# Mutating a minibinder against a tick lipocalin

The target was putative lipocalin-2 1 from Amblyomma parvum.

Target sequence: MRYLYRTAAVIVAILPLIREVEPFGEPRIYEYVNYLQYQDIAKAFNTSDFFWLYRFNYEVENIAKKSCVYIQISRRYQGGIDFEKGFIENNTSDTVDYSGKFYATHIIGMDDRIVEERNISNALLTTTNAEGVAKSANYSLLFSDYRDCLILLVLDNRIYDGYGCAALLTDSAARKGMNHTKPRNTWTKCENMFFNACAKHKENKKILFNNTCHS

Starting binder sequence: DEDEYVEFDDYDEVYEKTEARIEEVRELVEETGDEAARDMLEFIEHQVRRVKRRKERLERQDYSEKERKRREDGLIDYLQFFYYELVDIAIELR

A model of the two together, with the target as the first chain:
Amino acid sequence: MRYLYRTAAVIVAILPLIREVEPFGEPRIYEYVNYLQYQDIAKAFNTSDFFWLYRFNYEVENIAKKSCVYIQISRRYQGGIDFEKGFIENNTSDTVDYSGKFYATHIIGMDDRIVEERNISNALLTTTNAEGVAKSANYSLLFSDYRDCLILLVLDNRIYDGYGCAALLTDSAARKGMNHTKPRNTWTKCENMFFNACAKHKENKKILFNNTCHS
Amino acid sequence: DEDEYVEFDDYDEVYEKTEARIEEVRELVEETGDEAARDMLEFIEHQVRRVKRRKERLERQDYSEKERKRREDGLIDYLQFFYYELVDIAIELR
């Protein structure tokens, strides 16, 4: 009987979100064949052992008090990664261990029908059991240039007009920064994708990286 | 007008500008013969037609003003994404 209760609760929770993700409100480029080349999540995480969680395009409750947030990959395996997420909160450094499992989402055609499954993983399920409470989150790789950045959609956190985005930057890319106020013809591909494809909630964006982070 | 990021808040404006960028990119694709750009242009053209059909459907449906505005803003965001994709393609082909 416990299995039926848990299954029913999960199904009910998902249905409203699916209805709100209708193509009427947001780009779903992570599902179309035209962007596959940018969406190999294993290759993207193989770019560096270390990434700054540089910024979001929306307000994140559980990260609002944190700064200098980083990902340090501790192990890679065929189906995923293990990593530490480090941060500063109340002038105190802390880390949390995560397990990340790669998986594939489907591809849709121009008529919004499922036309195939991906043969290369594009998505990440993270889990942690800090303090005995299991927590998980789902991300989809929107874009990586396989050099400077990963732009992740935060699939569990739908914001009115679409999904929020998180930008992971290598240390060298984070030192250069991401800035939408400079001339458009000087933007990197990482900047182009983050500012063009993510939901329209850029006011008061949280930048988690600053000059004090690297020591 | 391309020196900084601009957010659109009017559907007709972003639609007209996106259509103009489609024409510009079409000319560049014909001149260069770039296959990847041609494929992306066809995809974007398809998506823009979808947005237009949804806009027309939105005008017929009985929504509150608040809900209609929210849905229209989503269509604007969709077009804005493709508008800037077309700008990037044009820069690459030149």

All structures and binding outcomes here were computed, and none was measured in an experiment.

## 1. Positions 7, 47, 77 and 81

The first variant changed binder Glu7 to Lys, Gln47 to Glu, Asp77 to Leu and Phe81 to Asn. Predicted binding fell far below that of the starting design, which remained the parent, the running best on which each variant was built.

The model could not place this variant reliably. In the parent, Phe81 on helix 3 lay against target Pro27, Ile29, Asn196 and Ala197, while Glu7 and Asp77 formed salt bridges with target Lys202 and Lys200, respectively. Losing the ring, the complementary charges or both could explain the drop.

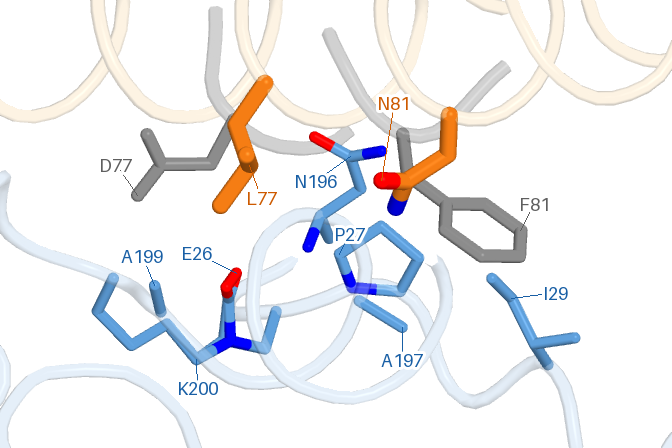
Phe81 to Asn and Asp77 to Leu near target Pro27, Ile29 and Lys200, with old side chains gray, new ones orange and target residues blue. Dashes in these pictures mark polar contacts in a single prediction; a bond that most other predictions lack is treated as absent in the text.

## 2. Positions 40, 54, 76 and 88

Met40 to Asn, Arg54 to Phe, Ile76 to Trp and Asp88 to His were predicted to be tolerated together, and the parent was kept.

Asn40 lost the methionine's contact with target Tyr35, and His88 traded a salt bridge to target Arg184 for a hydrogen bond to the Trp187 backbone. The binder shifted, with Phe54 meeting target Glu20, Glu22 and Pro23, while Trp76 found no lasting partner. Gains apparently offset losses.

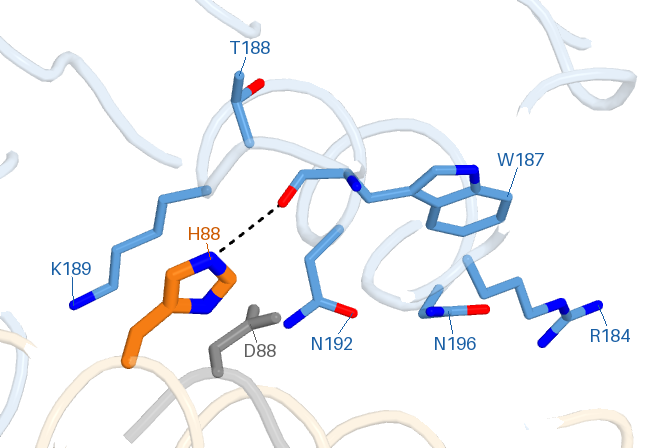
Asp88 to His beside target Arg184, Trp187 and Asn192.

## 3. Positions 5 and 46

With Tyr5 to Trp and His46 to Ile, predicted binding was essentially unchanged, and neither mutation was retained.

The larger ring at loop position 5 still met target Trp187, reached Ala199 and hydrogen-bonded to the Phe195 backbone. Ile46, whose side chain cannot hydrogen-bond, gave up the histidine's bond to the target Met110 backbone, and binder Phe81 left target Pro27. These effects may have cancelled.

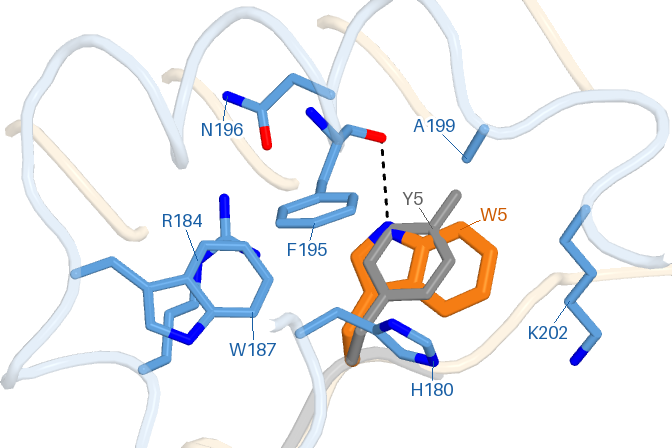
Tyr5 to Trp among target Trp187, Phe195 and Ala199.

## 4. Positions 2 and 78

Glu2 to Trp with Tyr78 to Met left the design about as likely to bind, by the model, so the parent stood.

Position 2 remained peripheral. Met78 lost the tyrosine's packing against target Glu26 and Pro27, but binder Arg54 and Phe82 picked up target Glu26 and Ile29, respectively, perhaps in compensation.

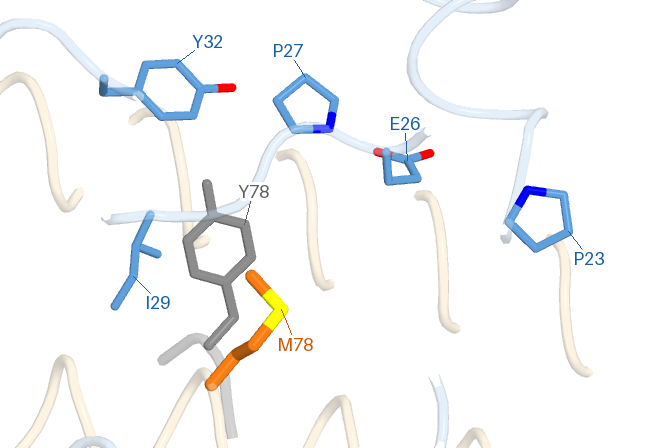
Tyr78 to Met near target Glu26, Pro27 and Ile29.

## 5. Positions 75 and 85

The pair Leu75 to Glu and Glu85 to Ala was predicted to be damaging and was dropped.

Leu75 had made no persistent contact, whereas Glu75 brought a negative charge near target Glu26. Ala85 lost the hydrogen bond to target Tyr35, and the binder moved. Repulsion and the missing bond were both plausible causes.

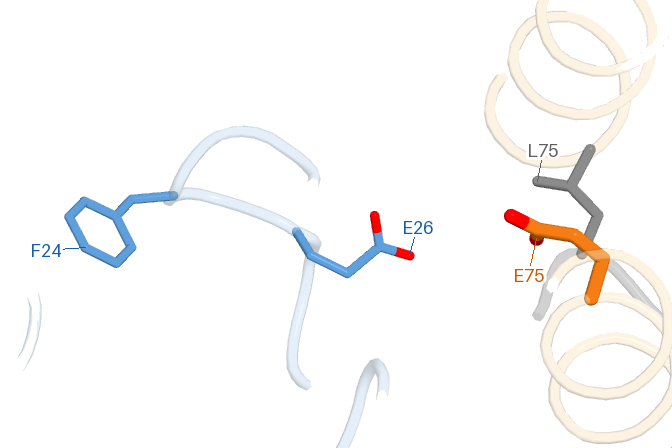
Leu75 to Glu with target Phe24 and Glu26.

## 6. Positions 47 and 78

Gln47 to Leu and Tyr78 to Ala reduced predicted binding, leaving the parent in place.

Leu47 made fuller contact with target Tyr32, but Ala78 only grazed target Glu26 and no longer reached Pro27. Since methionine had been tolerated at 78, side-chain bulk may matter there, although the accompanying mutations differed.

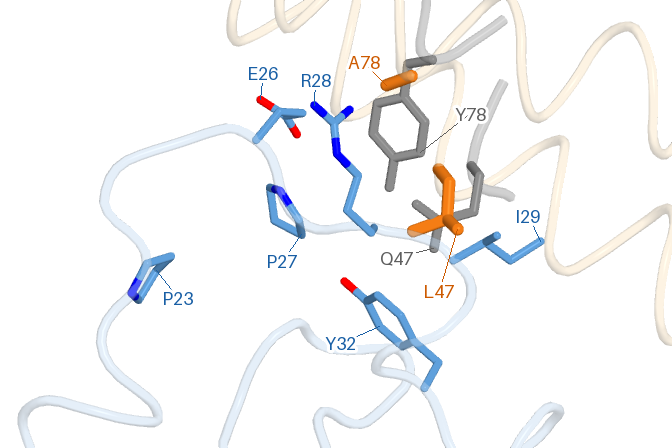
Tyr78 to Ala and Gln47 to Leu around target Glu26, Pro27 and Tyr32.

## 7. Positions 3 and 84

A variant carrying Asp3 to Glu and Tyr84 to Glu was less likely to bind, by the model, and was set aside.

Tyr84 had rested against target Arg184 and Asn196, and Glu84 added a salt bridge and a backbone hydrogen bond with that arginine. However, binder position 3 lost its own backbone bond there, and binder Tyr78 and Phe81 both left target Pro27. The new pairing may not have repaid those losses.

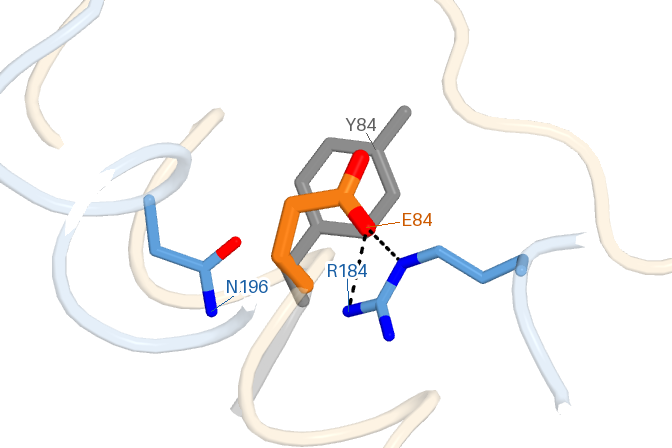
Tyr84 to Glu beside target Arg184 and Asn196.

## 8. Positions 7 and 75

Predicted binding held steady with Glu7 to Gln and Leu75 to Trp, and the parent continued.

Gln7 still touched target Lys202 without the salt bridge, and Trp75 reached target Pro23. Either that bridge was dispensable or the new nonpolar contact made up for it.

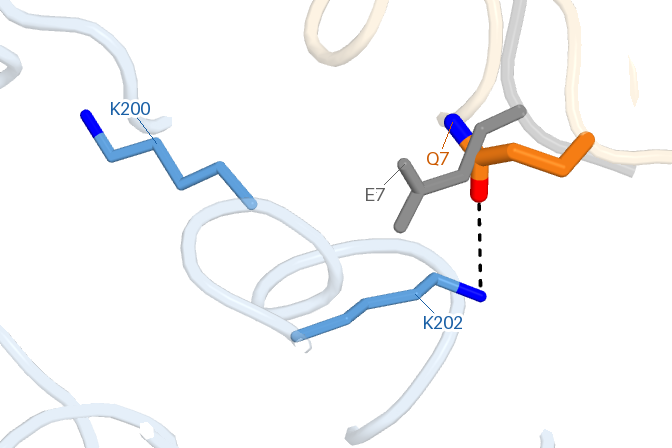
Glu7 to Gln near target Lys200 and Lys202.

## 9. Positions 7 and 85

Combining Glu7 to Asp with Glu85 to Ile lowered predicted binding, so both were discarded.

The shorter Asp7 lost the bridge to target Lys202, and Ile85 could not hydrogen-bond to target Tyr35. The binder shifted, and its Met40 also left that tyrosine. Taken with variants 5 and 8, this pointed to Glu85 as the likelier source of the loss.

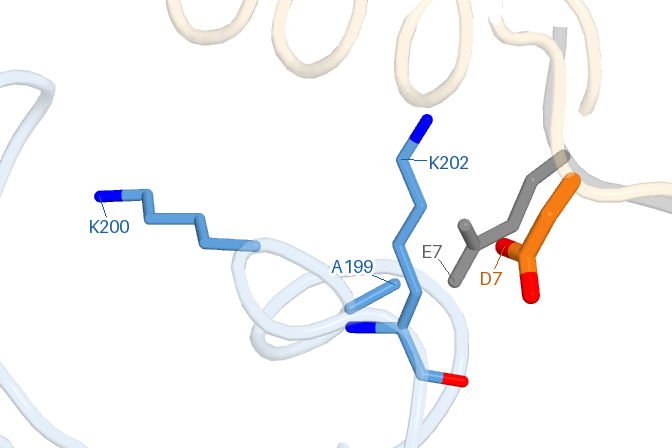
Glu7 to Asp with target Ala199, Lys200 and Lys202.

## 10. Positions 50 and 77

Arg50 to Leu together with Asp77 to Tyr was predicted to be advantageous, and this variant became the parent.

Leu50 surrendered a hydrogen bond to target Tyr32 and a salt bridge to Asp112. Tyr77 replaced the bridge to target Lys200 with packing across Glu26, Pro27, Asp161 and Gly162, plus a hydrogen bond to the Ala197 backbone. Binder Tyr78 now bonded to target Tyr32. A neutral ring may suit this partly acidic patch better than a carboxylate, though neither mutation was tested alone.

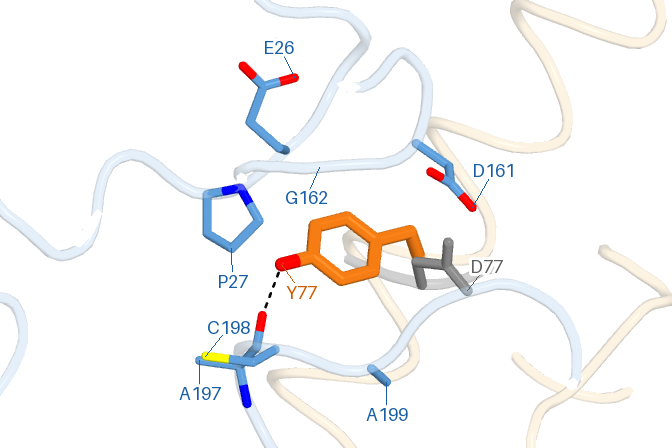
Asp77 to Tyr among target Glu26, Pro27, Asp161 and Ala197.

## 11. Positions 77 and 78

Tyr77 to Gly and Tyr78 to Pro weakened predicted binding relative to the new parent, which was retained.

Gly77 only brushed target Asp161. Pro78 met target Phe24 but lost the packing along Gly25 to Pro27 and the bond to Tyr32. Besides removing both rings, glycine and proline may have destabilized helix 3.

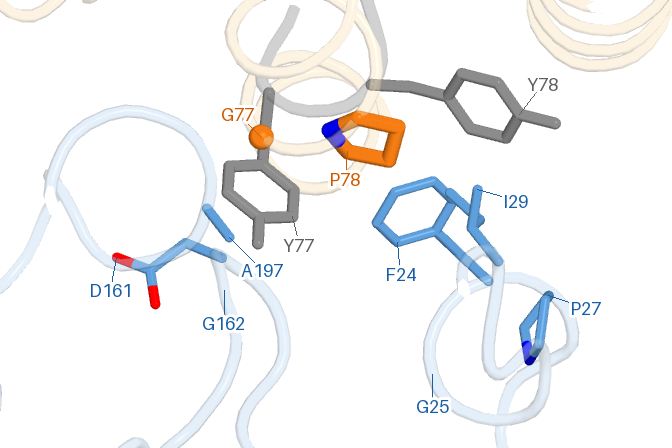
Tyr77 to Gly and Tyr78 to Pro near target Phe24, Pro27 and Asp161.

## 12. Positions 2, 81, 85 and 87

Glu2 to Asp, Phe81 to Leu, Glu85 to Asp and Val87 to Ala made the design far less likely to bind, by the model. None was kept.

No dependable binding geometry emerged. In the parent, positions 2 and 87 were marginal, whereas Phe81 contacted target Pro27, Ile29, Tyr35, Asn196 and Ala197, and Glu85 hydrogen-bonded to target Tyr35 and Asn196. The mutations preserved charge or hydrophobicity, suggesting that shape and reach mattered too.

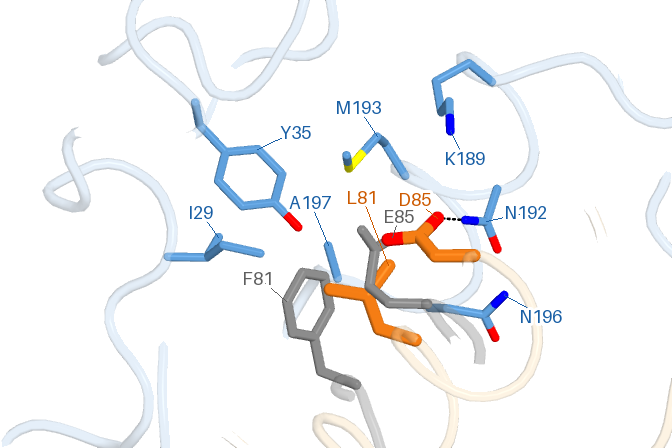
Phe81 to Leu and Glu85 to Asp beside target Ile29, Tyr35 and Asn196.

## 13. Positions 5 and 77

Predicted binding declined when Tyr5 to Trp accompanied the reversion Tyr77 to Asp, and the parent stayed.

Trp5 simply kept the tyrosine's contact with target Ala199. Asp77 returned to target Lys200, abandoning the ring's broader contacts, and binder Tyr78 lost its bond to target Tyr32. With Trp5 tolerated earlier, the reversion seemed the more probable cause.

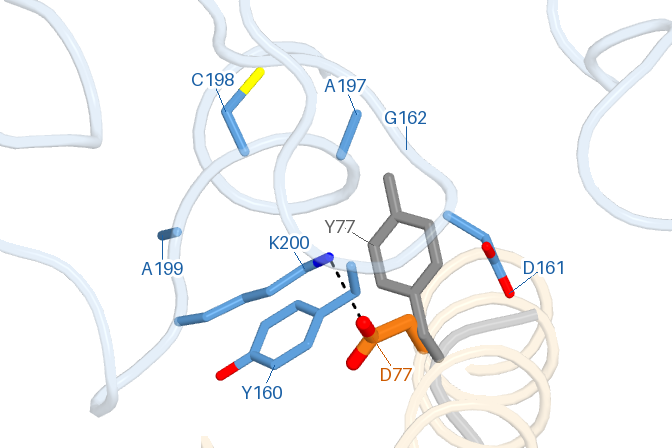
Tyr77 to Asp near target Asp161, Ala197 and Lys200.

## 14. Positions 71, 74, 77 and 81

Arg71 to Leu, Gly74 to Ala, Tyr77 to Lys and Phe81 to His were predicted to be severely damaging as a set and went no further.

The binder's placement was too uncertain to interpret. Positions 71 and 74 had only skimmed the target, so suspicion fell on the loss of the well-packed Tyr77 and Phe81. Histidine, smaller and more polar than phenylalanine, may fit poorly against target Pro27 and Ile29.

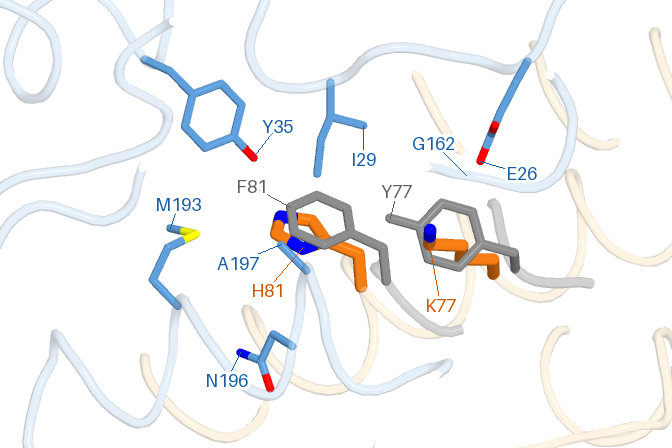
Tyr77 to Lys and Phe81 to His with target Glu26, Ile29, Tyr35 and Ala197.

## 15. Positions 5, 68, 73 and 84

Tyr5 to Trp, Arg68 to Phe, Asp73 to Lys and Tyr84 to Asn improved predicted binding, and all were carried into the new parent.

Where Tyr5 had met only target Ala199, Trp5 also lay against Arg184, Trp187 and Phe195, bonding to the Phe195 backbone. Asn84 replaced ring packing against target Arg184 with hydrogen bonds, and binder Asp3 and Val87 engaged the same arginine. Positions 68 and 73 had no lasting target contact before or after, and binder Tyr77 lost its hold on target Glu26, Pro27 and Ala197.

Earlier Trp5 variants had brought no gain, so the smaller residue at 84 may have helped the loop settle around target Arg184. No single mutation could be credited.

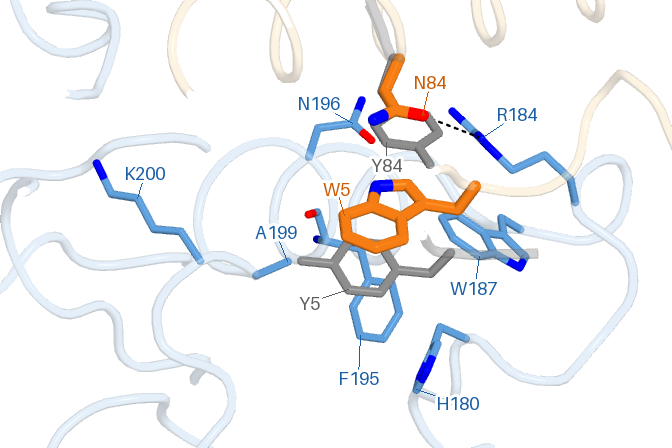
Tyr5 to Trp and Tyr84 to Asn around target Arg184, Trp187, Phe195 and Asn196.

## 16. Positions 78 and 91

After Tyr78 to Asp and Ile91 to Glu, predicted binding was sharply reduced, and the variant was rejected.

Asp78 lost the packing against target Pro27 and the bond to Tyr32, leaving a carboxylate in faint contact with the like-charged Glu26. Glu91 lost the isoleucine's contacts with target Arg184 and Asn185 and formed no steady salt bridge. Both sites appeared to favor packing over added negative charge.

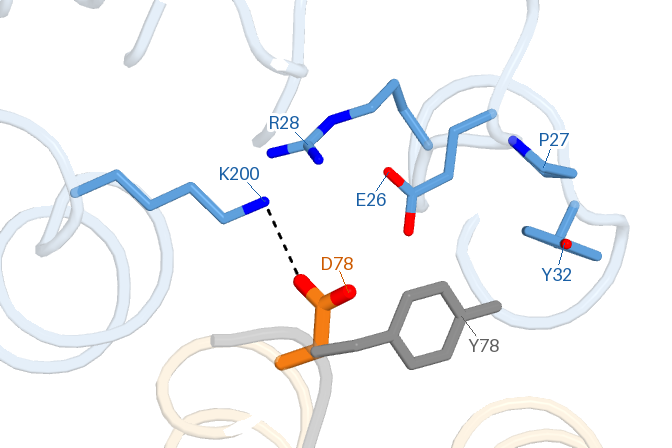
Tyr78 to Asp beside target Glu26, Pro27 and Tyr32.

## The resulting design and what the target favors

Variant 15 was the best overall and was far more likely to bind than the start, by the model. It carried Tyr5 to Trp, Arg50 to Leu, Arg68 to Phe, Asp73 to Lys, Asp77 to Tyr and Tyr84 to Asn.

Final binder sequence: DEDEWVEFDDYDEVYEKTEARIEEVRELVEETGDEAARDMLEFIEHQVRLVKRRKERLERQDYSEKEFKRREKGLIYYLQFFYNELVDIAIELR

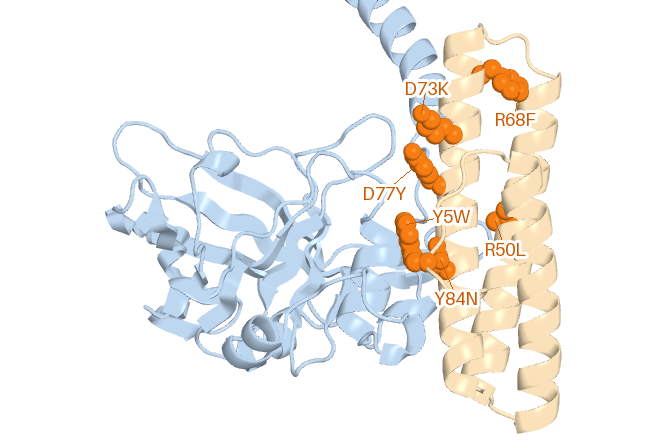
The whole final complex, with the target pale blue, the binder pale orange and side chains that differ from the start as orange spheres.

Because mutations always came in groups, preferences at single positions remain inferences. The predictions favored an interface centered on binder helix 3, with phenylalanine at 81 against target Pro27, Ile29 and Tyr35, and a full-length glutamate at 85 reaching target Tyr35 and Asn196. They also favored tyrosine at binder position 77 and a bulky, uncharged residue at 78.

Around target Arg184, the preferred combination was binder Trp5 and Ile91 for packing, with Asn84 for hydrogen bonds. Individual salt bridges from binder positions 7, 50, 77 and 88 looked replaceable when other contacts formed. The predictions argued against replacing Phe81, shortening Glu85 or making it nonpolar, putting small residues at 77 and 78, and bringing acidic side chains close to target Glu26.